The binder covers a mostly helical surface of an anti-sigma factor antagonist from Alphaproteobacteria, where hydrophobic side chains lie among serines and a few charged groups.

Target sequence: MAFEIDHTDEATILTLSGDINISSSSELRAALSKAPAERDLIIYSAELNYIDSSGVACLIMAYKQLAAAGAKVRLANPAAALMNVLKILKFDSLFSIEND

Starting minibinder, 83 residues: SAKEMVEANLEILEVFPEIADEGEPKQLRDLMQFLAQQIEGVEELKELAKEVEEIIEKLEKEGKKNFKKAMEELKEILKKRIN

In silico complex, binder last:
């Protein structure tokens, strides 16, 4: 399982693990498109090894949905695999990066 | 699928102008190189990857000249492949 989604009263929780690529991204996109846009999306990626452009596109879609409703995508202690790709693309500025 | 990869890359490209700094053409070059690598990884898209590399070469040769034109050219070839 490359991801899990949980819902709380205040946020949608996305946990990324393993590899996010074209084979897993259609399910990720479907799951994120169902998430309520009025709540923040918190992304945990500690066990993420790899993410390609298809996975990043899913996160962009989620960003656009939440931004339209005034909510944020928040990255909780993002793994290097995620941050390296986001920095190349300059999309790290779209997300709230929260390090402990 | 090949179509899904092209759609993902186009989706990334559509958002890029909102955060782009036209005074820093390296940002666009890095994006295009990343996208070319993703596209090249799909056998059915190797010819498209060559087209992206040609746009990168034009951008490098022309420097700051036509950042926006390179973006539009890239969008056009990706959209053509979807359709």
């Amino acid at each position: 399982m490359a991801f899990e989604i949980d819902h709380t009263d205040e946020a949608t929780i996305l946990t990324l693990s393993g590899d996010i690529n074209i084979s897993s991204s259609s399910e990720l996109r479907a799951a994120l498109s169902k998430a309520p846009a009025e709540r923040d999306l918190i992304i945990y990626s500690a066990e993420l090894n790899y993410i390609d452009s298809s996975g990043v596109a899913c996160l962009i879609m989620a960003y656009k949905q939440l931004a339209a409703a005034g909510a944020k995508v928040r990255l909780a202690n993002p793994a290097a695999a995620l941050m390296n790709v986001l920095k190349i693309l300059k999309f790290d500025s779209l997300f709230s990066i929260e390090n402990d | 699928s090949a179509k899904e990869m092209v759609e993902a890359n186009l989706e990334i490209l559509e958002v890029f102008p909102e955060i782009a700094d036209e005074g820093e053409p390296k940002q666009l070059r890095d994006l295009m190189q990343f996208l070319a690598q993703q596209i090249e990884g799909v056998e059915e898209l190797k010819e498209l990857a060559k087209e992206v590399e040609e746009i990168i070469e034009k951008l490098e040769k022309e420097g700051k000249k036509n950042f926006k034109k390179a973006m539009e050219e890239l969008k056009e070839i990706l959209k053509k492949r979807i359709n």

The binder's first helix runs from target Ile22, past Ser53 and Ala57, to Phe91 and Leu94. Its second helix meets target Asp52, Ser53, Val85, Leu89 and Lys90. Every complex here is a computed model, and every binding outcome is a prediction rather than a measurement. Each step starts from the best design so far.

Step 1 puts methionine in place of Val15, a first-helix residue resting on target Ile60 and Phe91. Predicted binding is about the same, so valine stays. Methionine also reaches target Tyr63 and Lys64, but the extra reach brings no evident benefit.

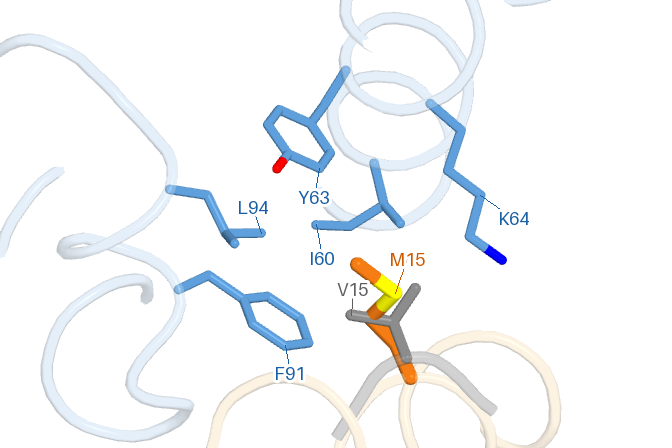
Methionine (orange) in place of binder Val15 (gray), with target Ile60, Tyr63, Lys64 and Phe91 in blue. Dashes in these pictures mark polar contacts in a single prediction; only those that persist from model to model count as bonds in the text.

Step 2 tries tyrosine in place of neighboring Phe16, which grazes target Leu89 and Phe91. The designs are level by the score, and phenylalanine remains. Tyrosine makes no lasting target contact, suggesting that its hydroxyl finds no partner there.

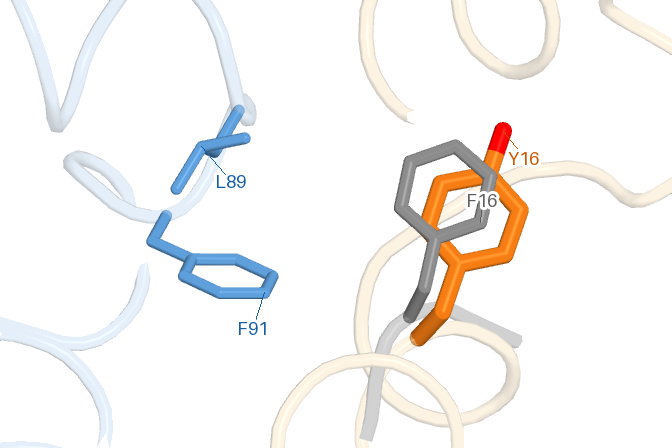
Tyrosine in place of binder Phe16, with target Leu89 and Phe91.

Step 3 introduces leucine in place of Ala8, which sits on the first helix against target Ser54. The mutation is predicted to diminish binding and is dropped. Leucine adds target Ala57, but the salt bridge to target Arg29 shifts from binder Glu11 to Glu7, and binder Ile12 loses target Val56. The added bulk may displace the helix.

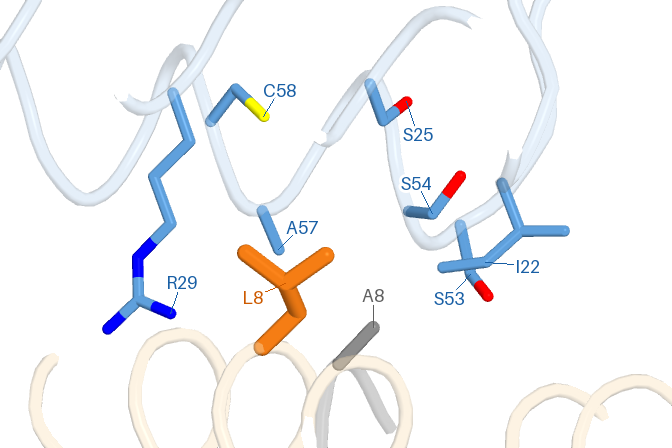
Leucine in place of binder Ala8, with target Arg29, Ser54 and Ala57.

Step 4 puts tyrosine in place of Phe34, on the second helix against target Ser53, Val85 and Leu89. This design is superior by the score and is carried forward. The ring keeps those contacts and adds a hydrogen bond to the backbone of target Ser53, probably gaining a polar anchor without sacrificing packing.

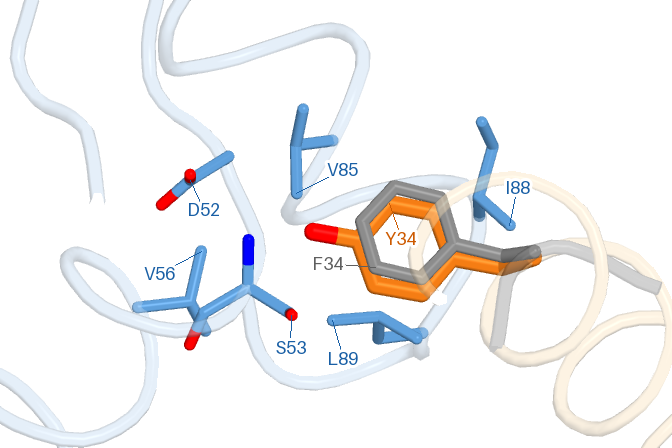
Tyrosine in place of binder Phe34, with target Ser53, Val85 and Leu89.

Step 5 tests valine in place of Ile12, which nestles from the first helix among target Ser53, Val56, Ala57 and Phe91. The mutation is predicted to diminish binding sharply, so isoleucine stays. Valine touches target Ala57, Leu89 and Phe91 but misses Ser53 and Val56, and binder Gln38 stops packing against target Ser53. One carbon shorter, valine likely underfills this central site.

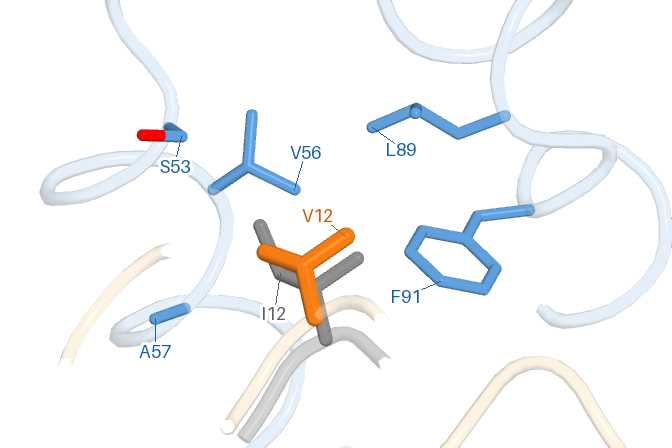
Valine in place of binder Ile12, with target Ser53, Val56, Ala57, Leu89 and Phe91.

Step 6 tries phenylalanine in place of Val42, a loop residue with no stable hold on the target. The score hardly moves, and the mutation is set aside. The ring finds no consistent contact either.

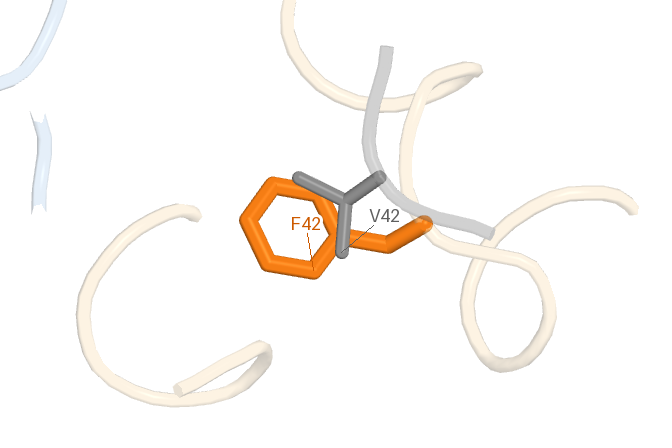
Phenylalanine in place of binder Val42, with no target residue near enough to show.

Step 7 introduces threonine in place of Ile19, late in the first helix, against target Lys90, Phe91 and Leu94. It is predicted to boost binding and is kept. Threonine lies against target Lys90 and Leu94 and hydrogen-bonds to the Lys90 backbone, while binder Ile12 and Phe16 settle onto target Leu89. The new bond plausibly outweighs the hydrophobic surface given up.

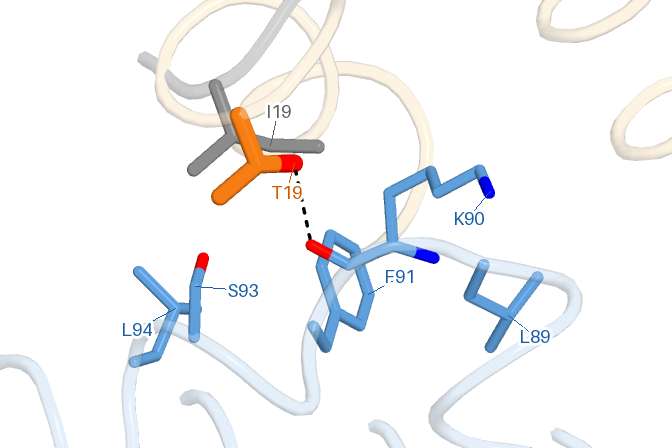
Threonine in place of binder Ile19, with target Lys90, Phe91 and Leu94.

Step 8 puts isoleucine in place of both Glu4 and Met5, early in the first helix. Glu4 leans on target Ile22, while Met5 only brushes target Ile22, Asp52 and Ser53. Predicted binding is essentially unchanged, and neither mutation is kept. Binder Ile5 now rests on target Ile22 and binder Ile4 merely skims it, so one contact seems to replace another.

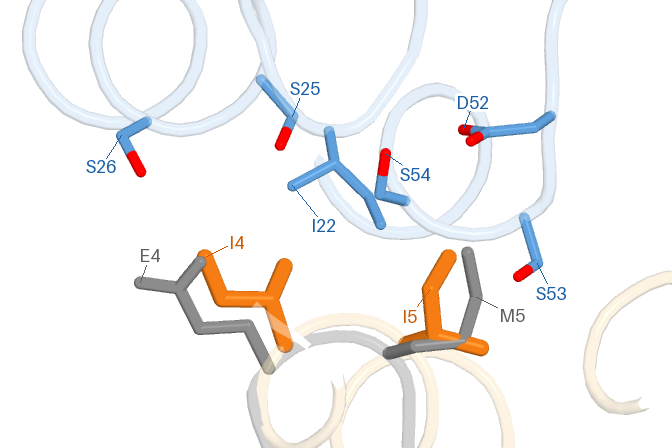
Isoleucine in place of binder Glu4 and Met5, with target Ile22, Ser25, Ser26 and Ser54.

Step 9 pairs leucine in place of Phe16 with glutamine in place of Thr19. The phenylalanine touches target Leu89 and Lys90, and the threonine bonds to the Lys90 backbone. The pair is inferior by the score and is dropped. Leucine moves to target Phe91, glutamine has no steady partner, and binder Gln27 also loses target Lys90. Releasing that lysine may be the cost, though neither mutation is tested alone.

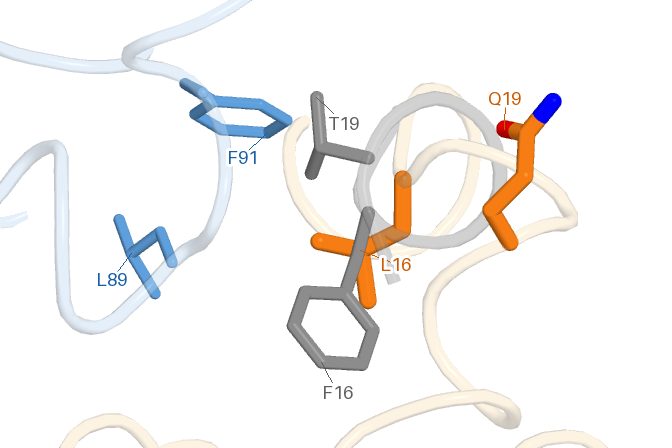
Leucine in place of binder Phe16 and glutamine in place of Thr19, with target Leu89 and Phe91 and the old binder overlaid on the new pose.

Step 10 combines phenylalanine in place of loop residue Val42 with glycine in place of Asn66, on the fourth helix. Neither old residue steadily touches the target. The combination is superior by the score and becomes the best design so far. Binder Phe42 grazes target Ile22, binder Gly66 makes no lasting contact, and binder Leu31 gains target Leu89. These small differences leave the gain unexplained, and Phe42 alone is neutral in step 6.

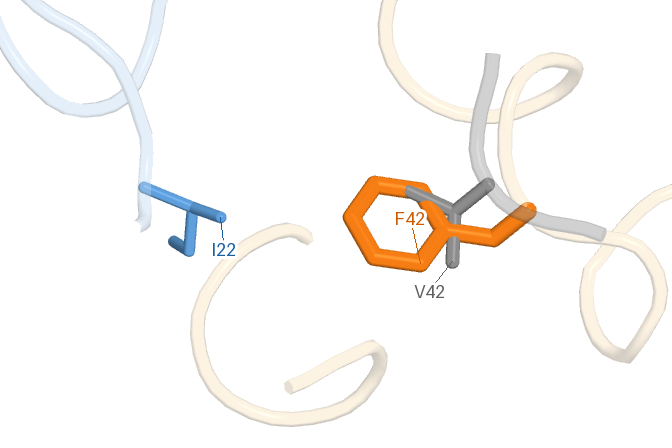
Phenylalanine in place of binder Val42, with target Ile22.

Step 11 brings histidine in place of Glu11, isoleucine in place of Phe16 and tryptophan in place of Tyr34. The glutamate, on the first helix, pairs with target Arg29, the phenylalanine touches target Leu89 and Lys90, and the tyrosine bonds to the backbone of target Ser53. The result is far inferior by the score and is discarded. Histidine meets target Ala57 and Ile60, isoleucine meets target Phe91, and tryptophan adds target Asp52. Both the salt bridge and the hydrogen bond disappear, which may matter more than the new packing.

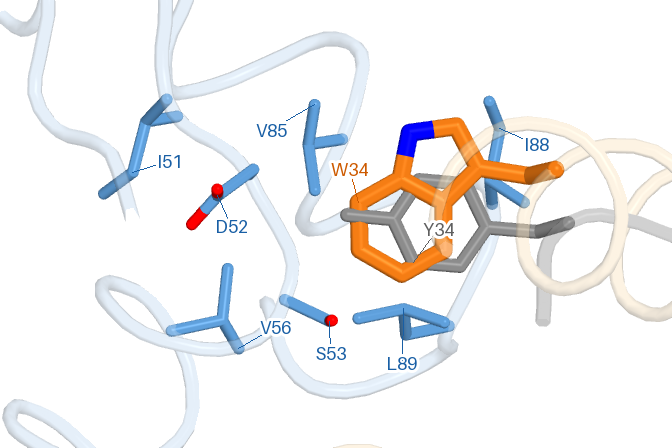
Tryptophan in place of binder Tyr34, with target Asp52, Ser53, Val85 and Leu89.

Step 12 tests proline in place of Asp21, a loop residue without a regular target partner. The mutation is predicted to diminish binding, so aspartate stays. Proline has no partner either, but binder Phe16 loses target Leu89 and Lys90, and binder Leu31 loses target Leu89. A more constrained loop may reposition the flanking helices.

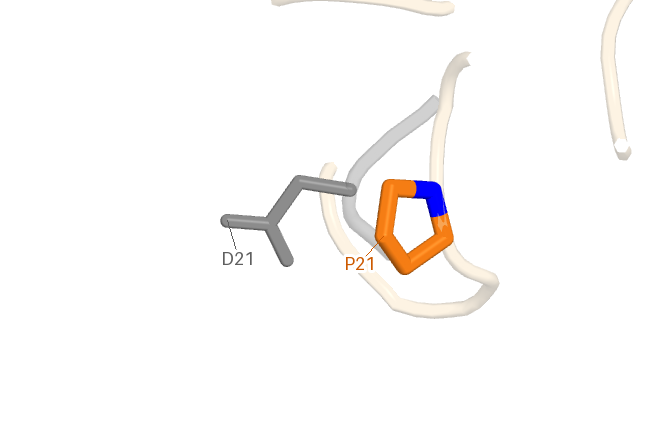
Proline in place of binder Asp21, with no target residue near enough to show.

Step 13 puts leucine in place of Gly41, another loop residue lacking steady target contact. By the score it is inferior, and glycine remains. Leucine gains no contact, so the interface offers no explanation. The loop may need a backbone conformation that glycine adopts more easily.

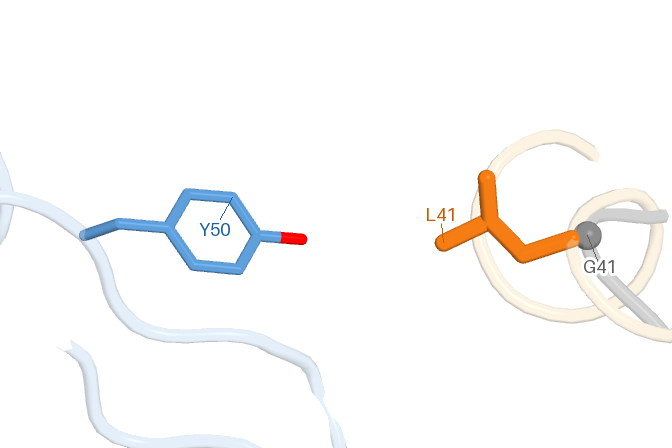
Leucine in place of binder Gly41, with target Tyr50.

Step 14 tries phenylalanine in place of Leu31, on the second helix against target Leu89. It is predicted to diminish binding greatly and is dropped. The ring still touches target Leu89, while binder Ile12 gains target Ala57 and binder Phe16 loses target Lys90. Such modest shifts hardly explain the drop, though the ring may crowd the binder's helices.

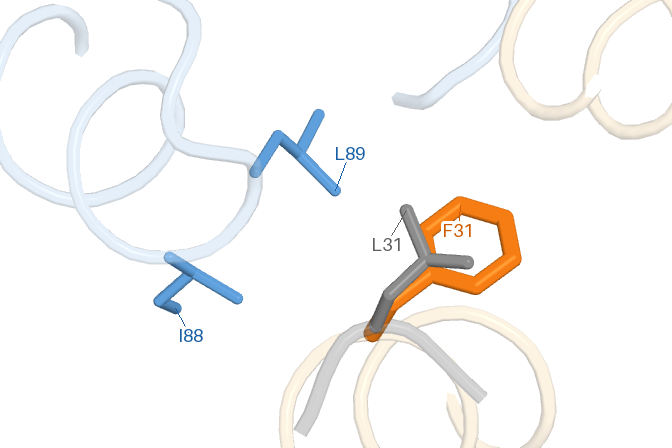
Phenylalanine in place of binder Leu31, with target Ile88 and Leu89.

Step 15 combines leucine in place of Val15, tryptophan in place of Phe16 and lysine in place of Ala36. The valine touches target Ile60 and Phe91, the phenylalanine touches target Leu89 and Lys90, and the second-helix alanine has no steady partner. Together they are predicted to boost binding, and all are kept. Leucine retains valine's partners, tryptophan hydrogen-bonds to the backbone of target Leu89, and lysine stays unengaged. Binder Thr19 gains target Phe91 as binder Leu31 leaves target Leu89. The bond from the indole NH is a plausible contributor, but no mutation is isolated.

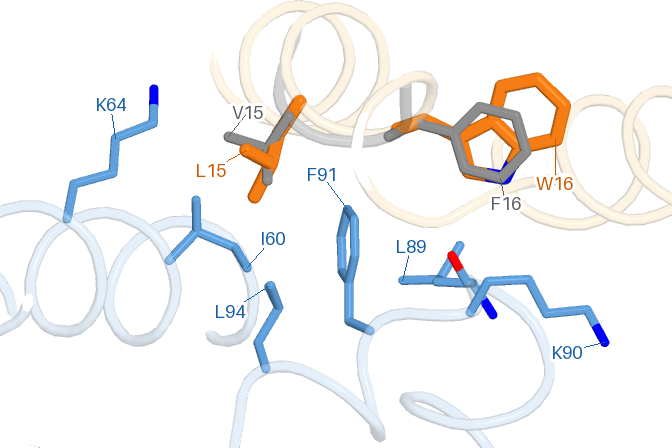
Leucine in place of binder Val15 and tryptophan in place of Phe16, with target Ile60, Leu89, Lys90 and Phe91.

Step 16 introduces histidine in place of Asn9, tyrosine in place of Thr19 and asparagine in place of Tyr34. The old residues hydrogen-bond, respectively, to target Ser53, the Lys90 backbone and the Ser53 backbone. This design is markedly inferior by the score and is set aside. Binder His9 and Asn34 both bond to target Ser53, but Asn34 trades the ring's packing for target Ile88, and binder Tyr19 loses target Lys90. Lost packing and backbone bonds probably share the cost.

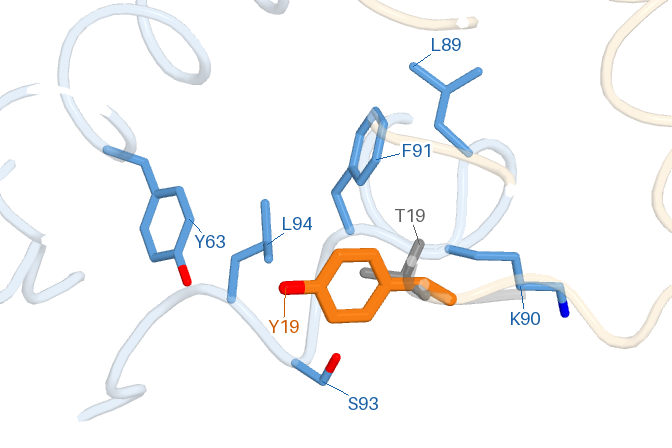
Tyrosine in place of binder Thr19, with target Lys90, Phe91 and Leu94.

Step 17 puts alanine in place of Leu15, proline in place of Ala20 and valine in place of Tyr34. The leucine covers target Ile60 and Phe91, the loop alanine brushes target Lys90, and the tyrosine engages target Ser53, Val85 and Leu89. The set is predicted to diminish binding severely and is discarded. The model cannot place this binder reliably, so its contacts are unknown. Shrinking two interface side chains while stiffening a loop may remove too much support.

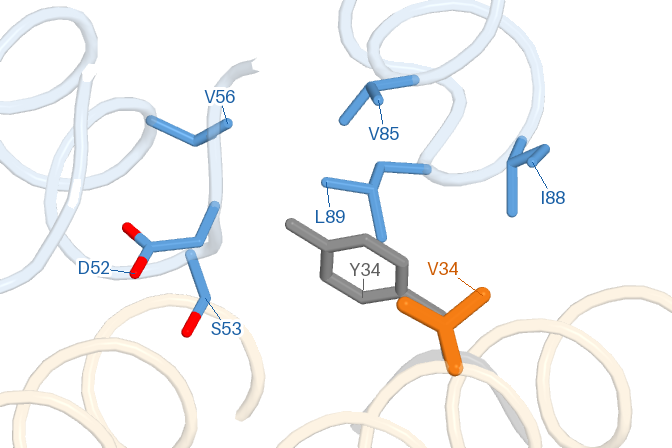
Valine in place of binder Tyr34, with the variant overlaid on the earlier design's pose beside target Ser53, Val85 and Leu89.

The best design overall comes from step 15. It carries Leu15, Trp16, Thr19, Tyr34, Lys36, Phe42 and Gly66, is far superior to the start by the score, and has a confidently predicted interface.

Final sequence: SAKEMVEANLEILELWPETADEGEPKQLRDLMQYLKQQIEGFEELKELAKEVEEIIEKLEKEGKKGFKKAMEELKEILKKRIN

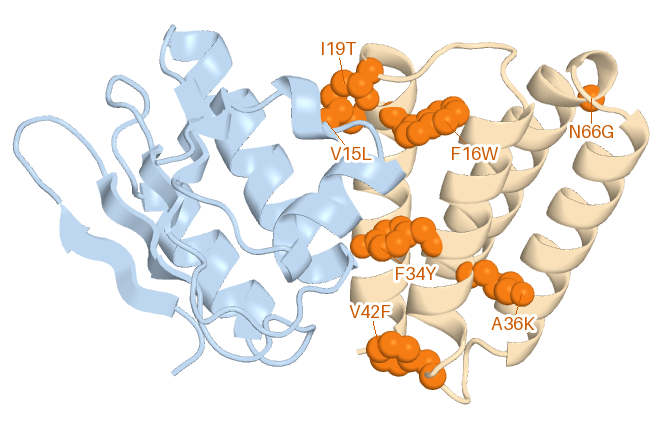
The final complex, with the target pale blue, the binder pale orange and side chains that differ from the start as orange spheres.

The predictions favor a snug hydrophobic center bordered by hydrogen bonds to the target's backbone. At the center, binder Ile12 fits against target Val56, Leu89 and Phe91, and an aliphatic residue at position 15 covers target Ile60 and Phe91. Around them, binder Tyr34, Thr19 and Trp16 bond to the backbone of target Ser53, Lys90 and Leu89, respectively. The tyrosine and threonine each help as single mutations, while the tryptophan is tested only in combination. The favored design also keeps binder Asn9 and Gln38 bonded to target Ser53, and binder Glu11 paired with target Arg29.

In the binder, the predictions argue against shortening Ile12, enlarging Ala8 or Leu31, and putting proline at loop position 21 or leucine at loop position 41. Combinations that remove Tyr34 or Thr19 are also disfavored. Extra contacts alone bring no reliable gain, so the predicted preference is for side chains that fit the available space and can donate a hydrogen bond where the target's backbone is within reach.